Shaping a nanobody against a halobacterial YcfA protein

The target is a YcfA family protein from Halobacteria, or possibly one domain of it: MGRRRYSGEDVRKVLVNHGPFYVDRIRGDHYILRWEPPADHDSSSRTVPVPDHDDLSTGTLRAIGEQAGMKDFQAFLDWLDRNS

The binder starts as this 125-residue nanobody: QVQLQESGGGLVQPGGSLRLSCAASGFTLSNYTMGWFRQAPGKEREFVAASDWSDGRTNYADSVKGRFTISTDNAKNTVYLQMNSLNSGDTAVYYCAANLFKNSPLGLEELYVYWGQGTQVTVSS

This is the structural model for those sequences.
């Protein structure tokens, strides 16, 4: 049983539809997703570049999860699976 | 913008009950996971309870299971924590928080992005 494939489009859709992110802009072959906390909250803004590729590498997926705020990589993959 | 305001804290005797409220503004809480966390003096903040309206899941920390109940009133955009059979181990500042990752792990604090300022609960003999 091989590794599940994750496209940039699928990951972007889950982050936007089931997470707090919006598409801020497109830069080259990347969608730049963002979330900004209210000014008076103790949280940092998040920027999540998502490549518009058909098969994201494990390293790319890990980076996306960390930037989105989900440092547990297996939890991130499980979350993508639940919401795809 | 988004704000969470806790209320209902106070002094209560062991074995007593208390109901905490958390009023949300700037978003509709029924679209998100809401959670309660607490922090006792000198300890790390810990998960207490959460409810995810999108998939109907609830989860409670083992130390409060069977004694605490999370619920909501969507008309008031408010989440509640009913606390029964209180003991000295429940003394803490209680925080309401919102997790904007739908269908996500309920007890994973890093996913909670909006936080209230906290309300003190003190259980004294």
């Amino acid at each position: 049983m091989g590794r599940r494939r994750y496209s940039g489009e699928d990951v972007r859709k889950v982050l936007v539809n089931h997470g707090p992110f919006y598409v801020d802009r497109i830069r080259g072959d990347h969608y730049i997703l963002r979330w900004e906390p209210p000014a008076d909250h103790d949280s940092s803004s998040r920027t999540v570049p998502v490549p518009d590729h058909d098969d994201l590498s494990t390293g790319t997926l890990r980076a996306i999860g960390e930037q989105a705020g989900m440092k547990d990589f297996q939890a991130f993959l499980d979350w993508l699976d639940r919401n795809s | 913008q988004v704000q969470l305001q806790e209320s209902g804290g106070g002094l209560v005797q062991p074995g007593g009950s208390l109901r905490l409220s958390c009023a949300a503004s700037g978003f509709t809480l029924s679209n998100y996971t809401m959670g309660w966390f607490r922090q006792a003096p000198g300890k790390e903040r810990e998960f207490v309870a959460a409810s995810d309206w999108s998939d109907g899941r609830t989860n409670y920390a083992d130390s409060v299971k069977g004694r605490f109940t999370i619920s909501t009133d969507n008309a008031k955009n408010t989440v509640y924590l009913q606390m029964n059979s209180l003991n000295s181990g429940d003394t803490a500042v209680y925080y309401c928080a919102a997790n904007l990752f739908k269908n996500s792990p309920l007890g994973l604090e890093e996913l909670y992005v909006y936080w209230g300022q906290g309300t003190q609960v003190t259980v004294s003999s």

Residues are numbered sequentially along each chain, not by an antibody scheme. The target site combines a nonpolar patch (P20, F21, M70 and W79) with nearby W35 and a polar rim that includes H18, R46, R82 and N83. The nanobody meets it mainly through its CDR3 loop, home to every mutation below except one at CDR2 position 55. All structures and binding outcomes here come from computation, not from measurement.

What does V113->F do? The binder's V113 rests against target W35. Predicted binding is about the same, so the starting design remains the running best. The ring reaches target P20 and R46 as well, but a salt bridge from binder D55 to target R82 disappears, perhaps offsetting the gain.

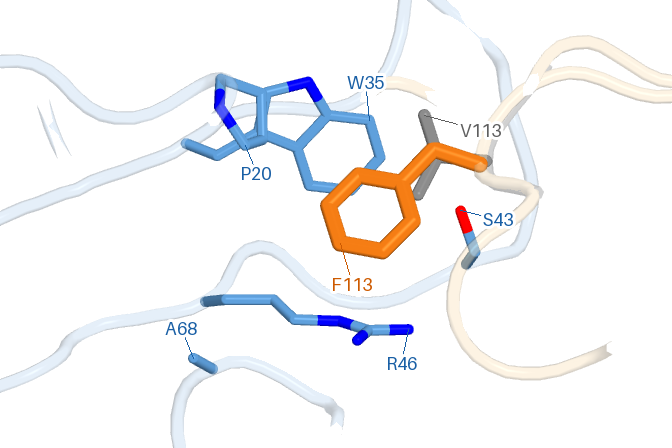
V113->F near target P20, W35 and R46, with the old side chain gray, the new one orange and target residues blue. Only one of the repeated predictions is pictured each time, with dashes for its possible hydrogen bonds; the text goes by what most predictions agree on, which may be fewer bonds.

How about S104->D with V113->L? S104 grazes target W79, while V113 touches W35. The pair is predicted to weaken binding. Both new residues keep those partners, but binder D55 and N103 lose their bonds to target R82, which may explain the decline.

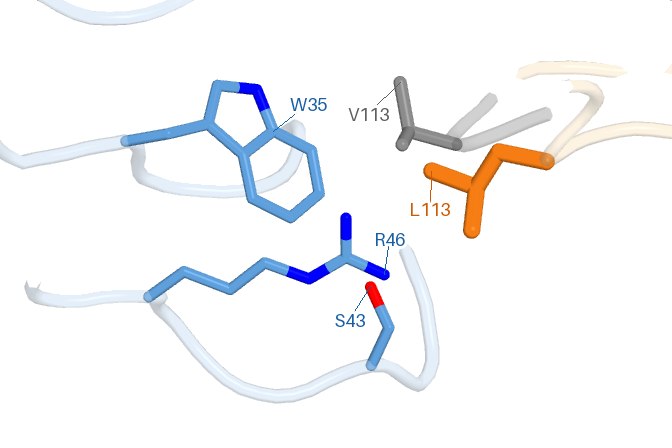
V113->L near target W35, S43 and R46.

What happens with E110->Q and Y114->S? E110 lies against target M70 and K71, hydrogen bonding to the K71 backbone, and Y114 covers target W35, P38 and H41. The predicted effect is negative. Q110 only brushes target R46 and G69, and S114 hardly reaches H41, so lost packing at either position could be responsible.

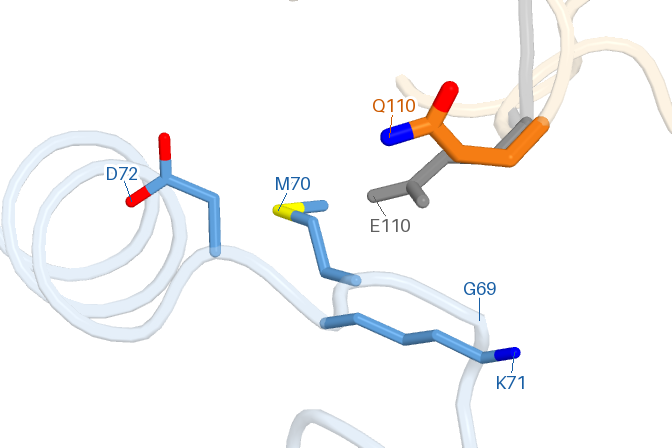
E110->Q near target G69, M70 and K71.

Where do L100->V and F101->H lead? L100 touches target P20, and F101 sits among P20, F21, M70 and W79. Predicted binding weakens sharply, and no reliable pose emerges. Histidine is probably too polar for this patch, though the shorter valine may contribute.

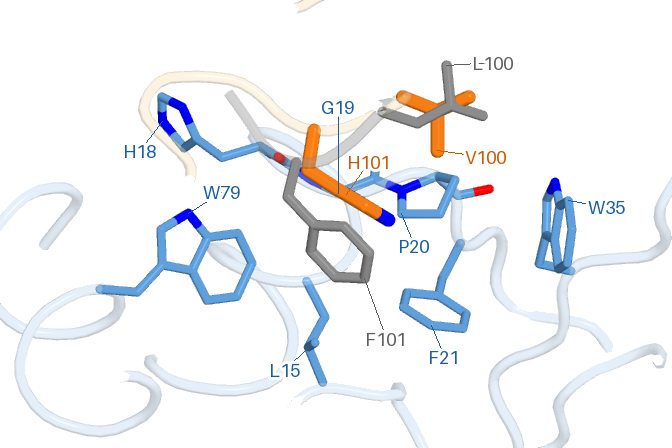
L100->V and F101->H, laid onto the earlier pose, near target P20, F21 and W79.

What of F101->L together with E110->S? These replace the ring on the nonpolar patch and the glutamate against target M70 and K71. The predicted effect is strongly negative, leaving the binder's placement uncertain. Leucine is hydrophobic but may not substitute for a flat ring, although this pair cannot separate the two mutations.

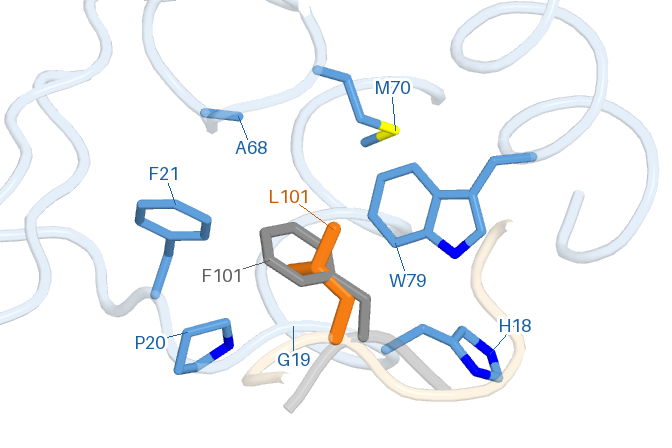
F101->L near target P20, F21, M70 and W79.

How do F101->Y and S104->T fare? F101 contacts the patch, including target M70, and S104 skims W79. This variant is predicted to weaken binding. Y101 hydrogen bonds to target R46 and the A68 backbone but leaves M70, while T104 presses on W79. The new bonds may not repay the cost of burying a hydroxyl, or the threonine may be unwelcome.

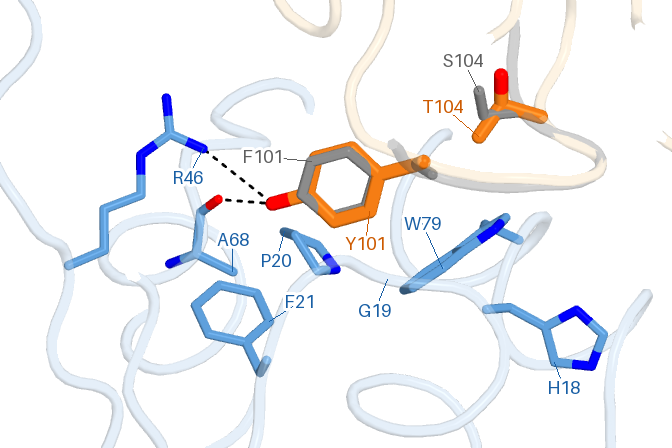
F101->Y and S104->T near target F21, R46, A68 and W79.

What does S104->V do alone? The serine has only a glancing contact with target W79. Again the predicted effect is negative. Valine packs against W79, yet the salt bridge from binder D55 is lost. A branched side chain here may nudge the loop out of its preferred shape.

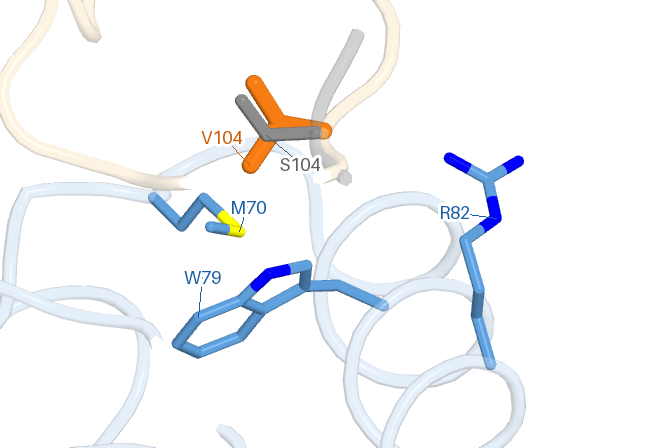
S104->V near target M70, W79 and R82.

What follows from D55->G and Y114->K? D55 pairs with target R82, and Y114 lies across W35, P38 and H41. Binding is predicted to weaken. Neither replacement holds a lasting contact with the target, so the missing salt bridge, the missing ring or both could be the cause.

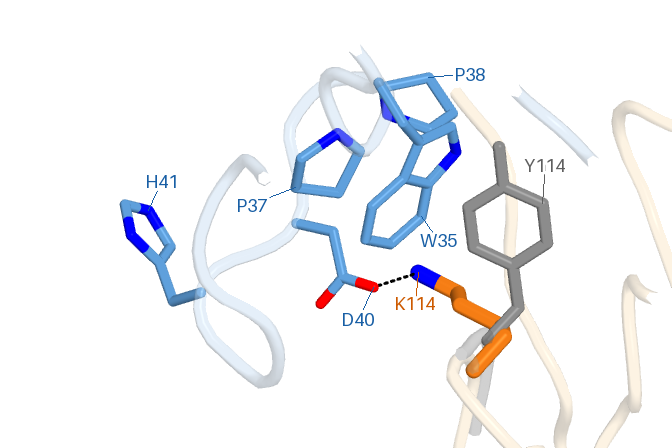
Y114->K near target W35, P38 and H41.

How does the binder respond to L100->F and L111->R? The leucines touch target P20 and M70, respectively. The prediction is for much weaker binding, with no trustworthy pose. A charge beside methionine is a plausible problem, as is extra bulk at position 100.

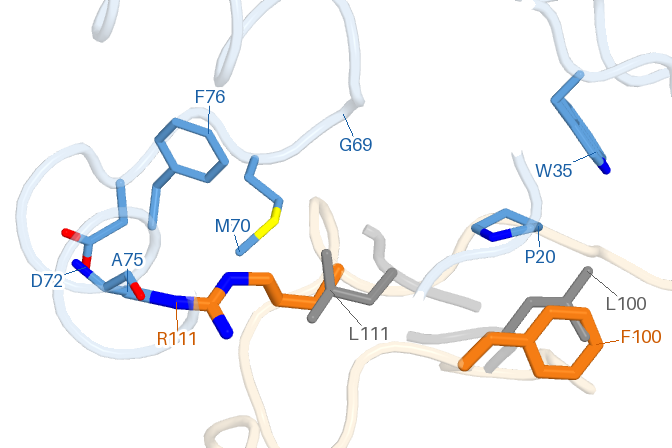
L100->F and L111->R near target P20, W35 and M70.

What about G107->N with E110->S? G107 has no consistent target contact, while E110 leans on target M70 and K71. The pair is predicted to strengthen binding and becomes the running best. N107 stays clear of the target, but S110 settles against G69, bonding to its backbone and using its own backbone to bond to target R46. This closer fit may explain the gain, though neither mutation is tested alone. The D55 salt bridge goes too, so it appears dispensable.

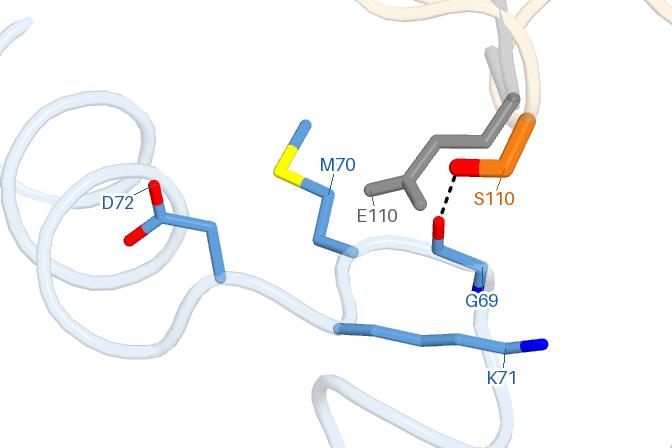
E110->S near target G69, M70 and K71.

What does F101->Q do to this design? F101 still contacts target P20, F21, M70 and W79. The predicted effect is strongly negative, and the model finds no convincing pose. This single mutation suggests that the patch needs the nonpolar ring, which a flexible amide cannot replace.

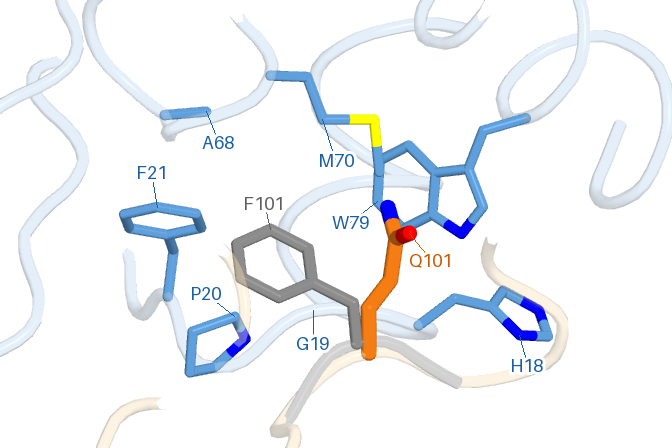
F101->Q, laid onto the earlier pose, near target P20, F21 and W79.

And S110->L? The serine hydrogen bonds with target R46 and G69. Predicted binding falls steeply. The pose shifts, L110 lands on target P20, and binder N103 loses its bond to target N83. Leucine probably cannot fit the close, polar approach that serine makes.

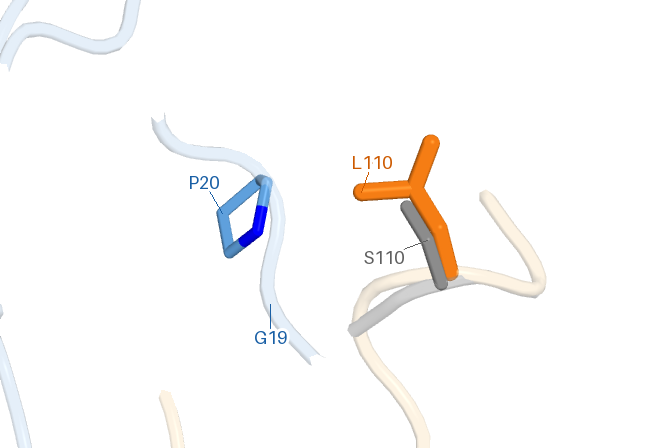
S110->L near target G19 and P20, with the old binder laid onto the new pose.

What comes of S104->N and L111->A? S104 lightly touches target M70, W79 and R82, and L111 rests on M70. Together they are predicted to weaken binding greatly, and the pose is unresolved. Alanine may cover too little of the methionine, or asparagine may crowd position 104.

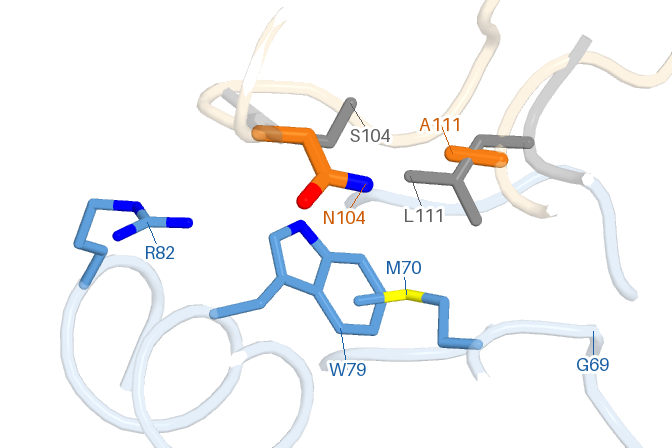
S104->N and L111->A near target M70, W79 and R82.

Does N99->D matter? N99 makes no sustained contact with the target. Predicted binding is essentially unchanged, and the running best stands. D99 also stays off the target, although the modelled pose differs, which the contacts do not explain.

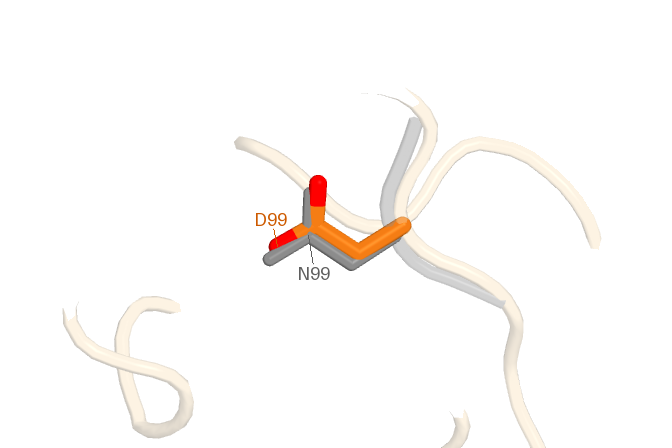
N99->D, with the old binder laid onto the new pose and no target residue close enough to draw.

What is the effect of F101->H with L111->S? F101 occupies the nonpolar patch, and both old residues touch target M70. Binding is predicted to be far weaker, with no dependable pose. Both replacements are polar, which likely suits this greasy surface poorly.

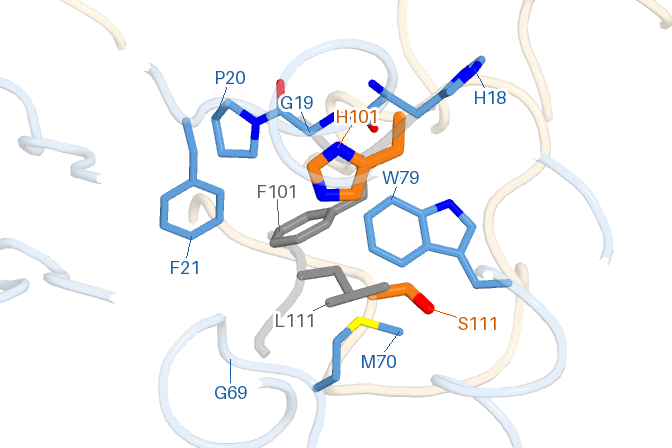
F101->H and L111->S near target P20, F21, M70 and W79.

How do S104->G and V113->F behave together? S104 skirts target M70, W79 and R82, and V113 touches W35. The predicted effect is positive, making this the running best. F113 spans target P20, W35 and R46, while binder F101, P105 and L111 pick up target A68, M70 and G69, respectively. Glycine may let the loop settle closer. V113->F was neutral earlier, but on a different background, so the credit cannot be assigned.

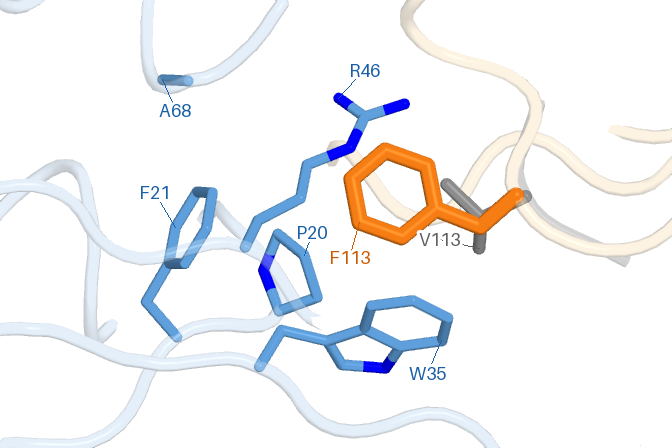
V113->F near target P20, W35 and R46.

What do F101->Q and L111->M bring? F101 now contacts target A68 along with the patch, and L111 lies on G69 and M70. The predicted effect is strongly negative, and no clear pose survives. F101->Q was very damaging alone, so this says little about methionine.

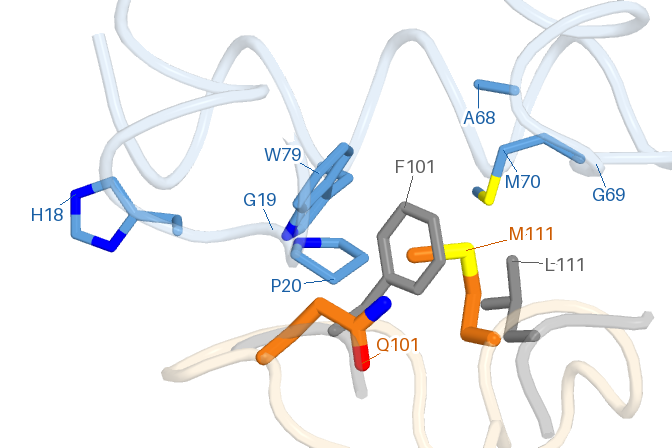
F101->Q and L111->M near target P20, G69, M70 and W79.

What about L111->V by itself? The leucine sits against target G69 and M70. The mutation is predicted to strengthen binding and is carried into the running best. Valine only grazes those residues, while binder F113 gains target F21 and binder L100 loses a contact with W35. A shorter but still nonpolar side chain may let the neighboring ring seat better.

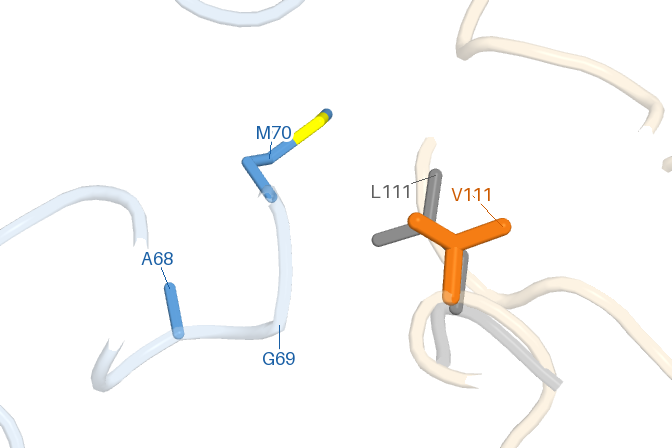
L111->V near target A68, G69 and M70.

What does L100->G change? L100 rests on target P20. Predicted binding weakens, so the mutation is dropped. Glycine merely brushes target H18, G19 and P20, and new hydrogen bonds from binder Q1, Y114 and W115 apparently fail to make up for the lost packing.

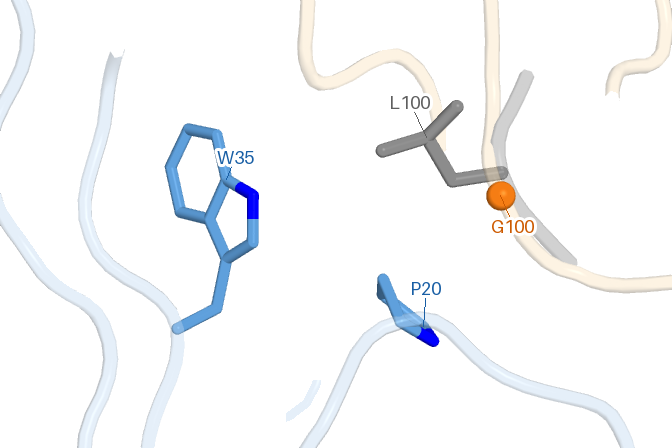
L100->G near target P20 and W35.

The best design overall carries S104->G, G107->N, E110->S, L111->V and V113->F. It is predicted to bind far more strongly than the start, with a confidently modelled interface: QVQLQESGGGLVQPGGSLRLSCAASGFTLSNYTMGWFRQAPGKEREFVAASDWSDGRTNYADSVKGRFTISTDNAKNTVYLQMNSLNSGDTAVYYCAANLFKNGPLNLESVYFYWGQGTQVTVSS

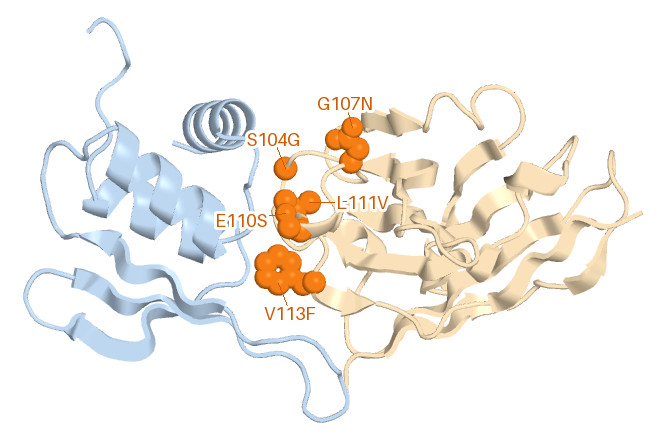
The final complex, with the target pale blue, the binder pale orange and side chains that differ from the start as orange spheres.

The predictions favor a binder built around F101, whose ring lies on target P20, F21, M70 and W79. Every variant replacing it fares worse, even with tyrosine. Around it they favor leucine at 100 against target P20, phenylalanine at 113 across P20, F21, W35 and R46, and tyrosine at 114 on W35 and P38, though the evidence for the last two comes from paired mutations. Binder K102 and N103, never varied, supply hydrogen bonds to target H18, W79, R82 and N83.

Elsewhere the predictions lean toward small side chains: glycine at 104, serine at 110 against the target's G69 backbone, and a compact hydrophobic valine at 111. They argue against polar groups on the nonpolar patch, bulk at 104 or 110, and stripping the side chain from 100. The salt bridge to target R82 appears optional.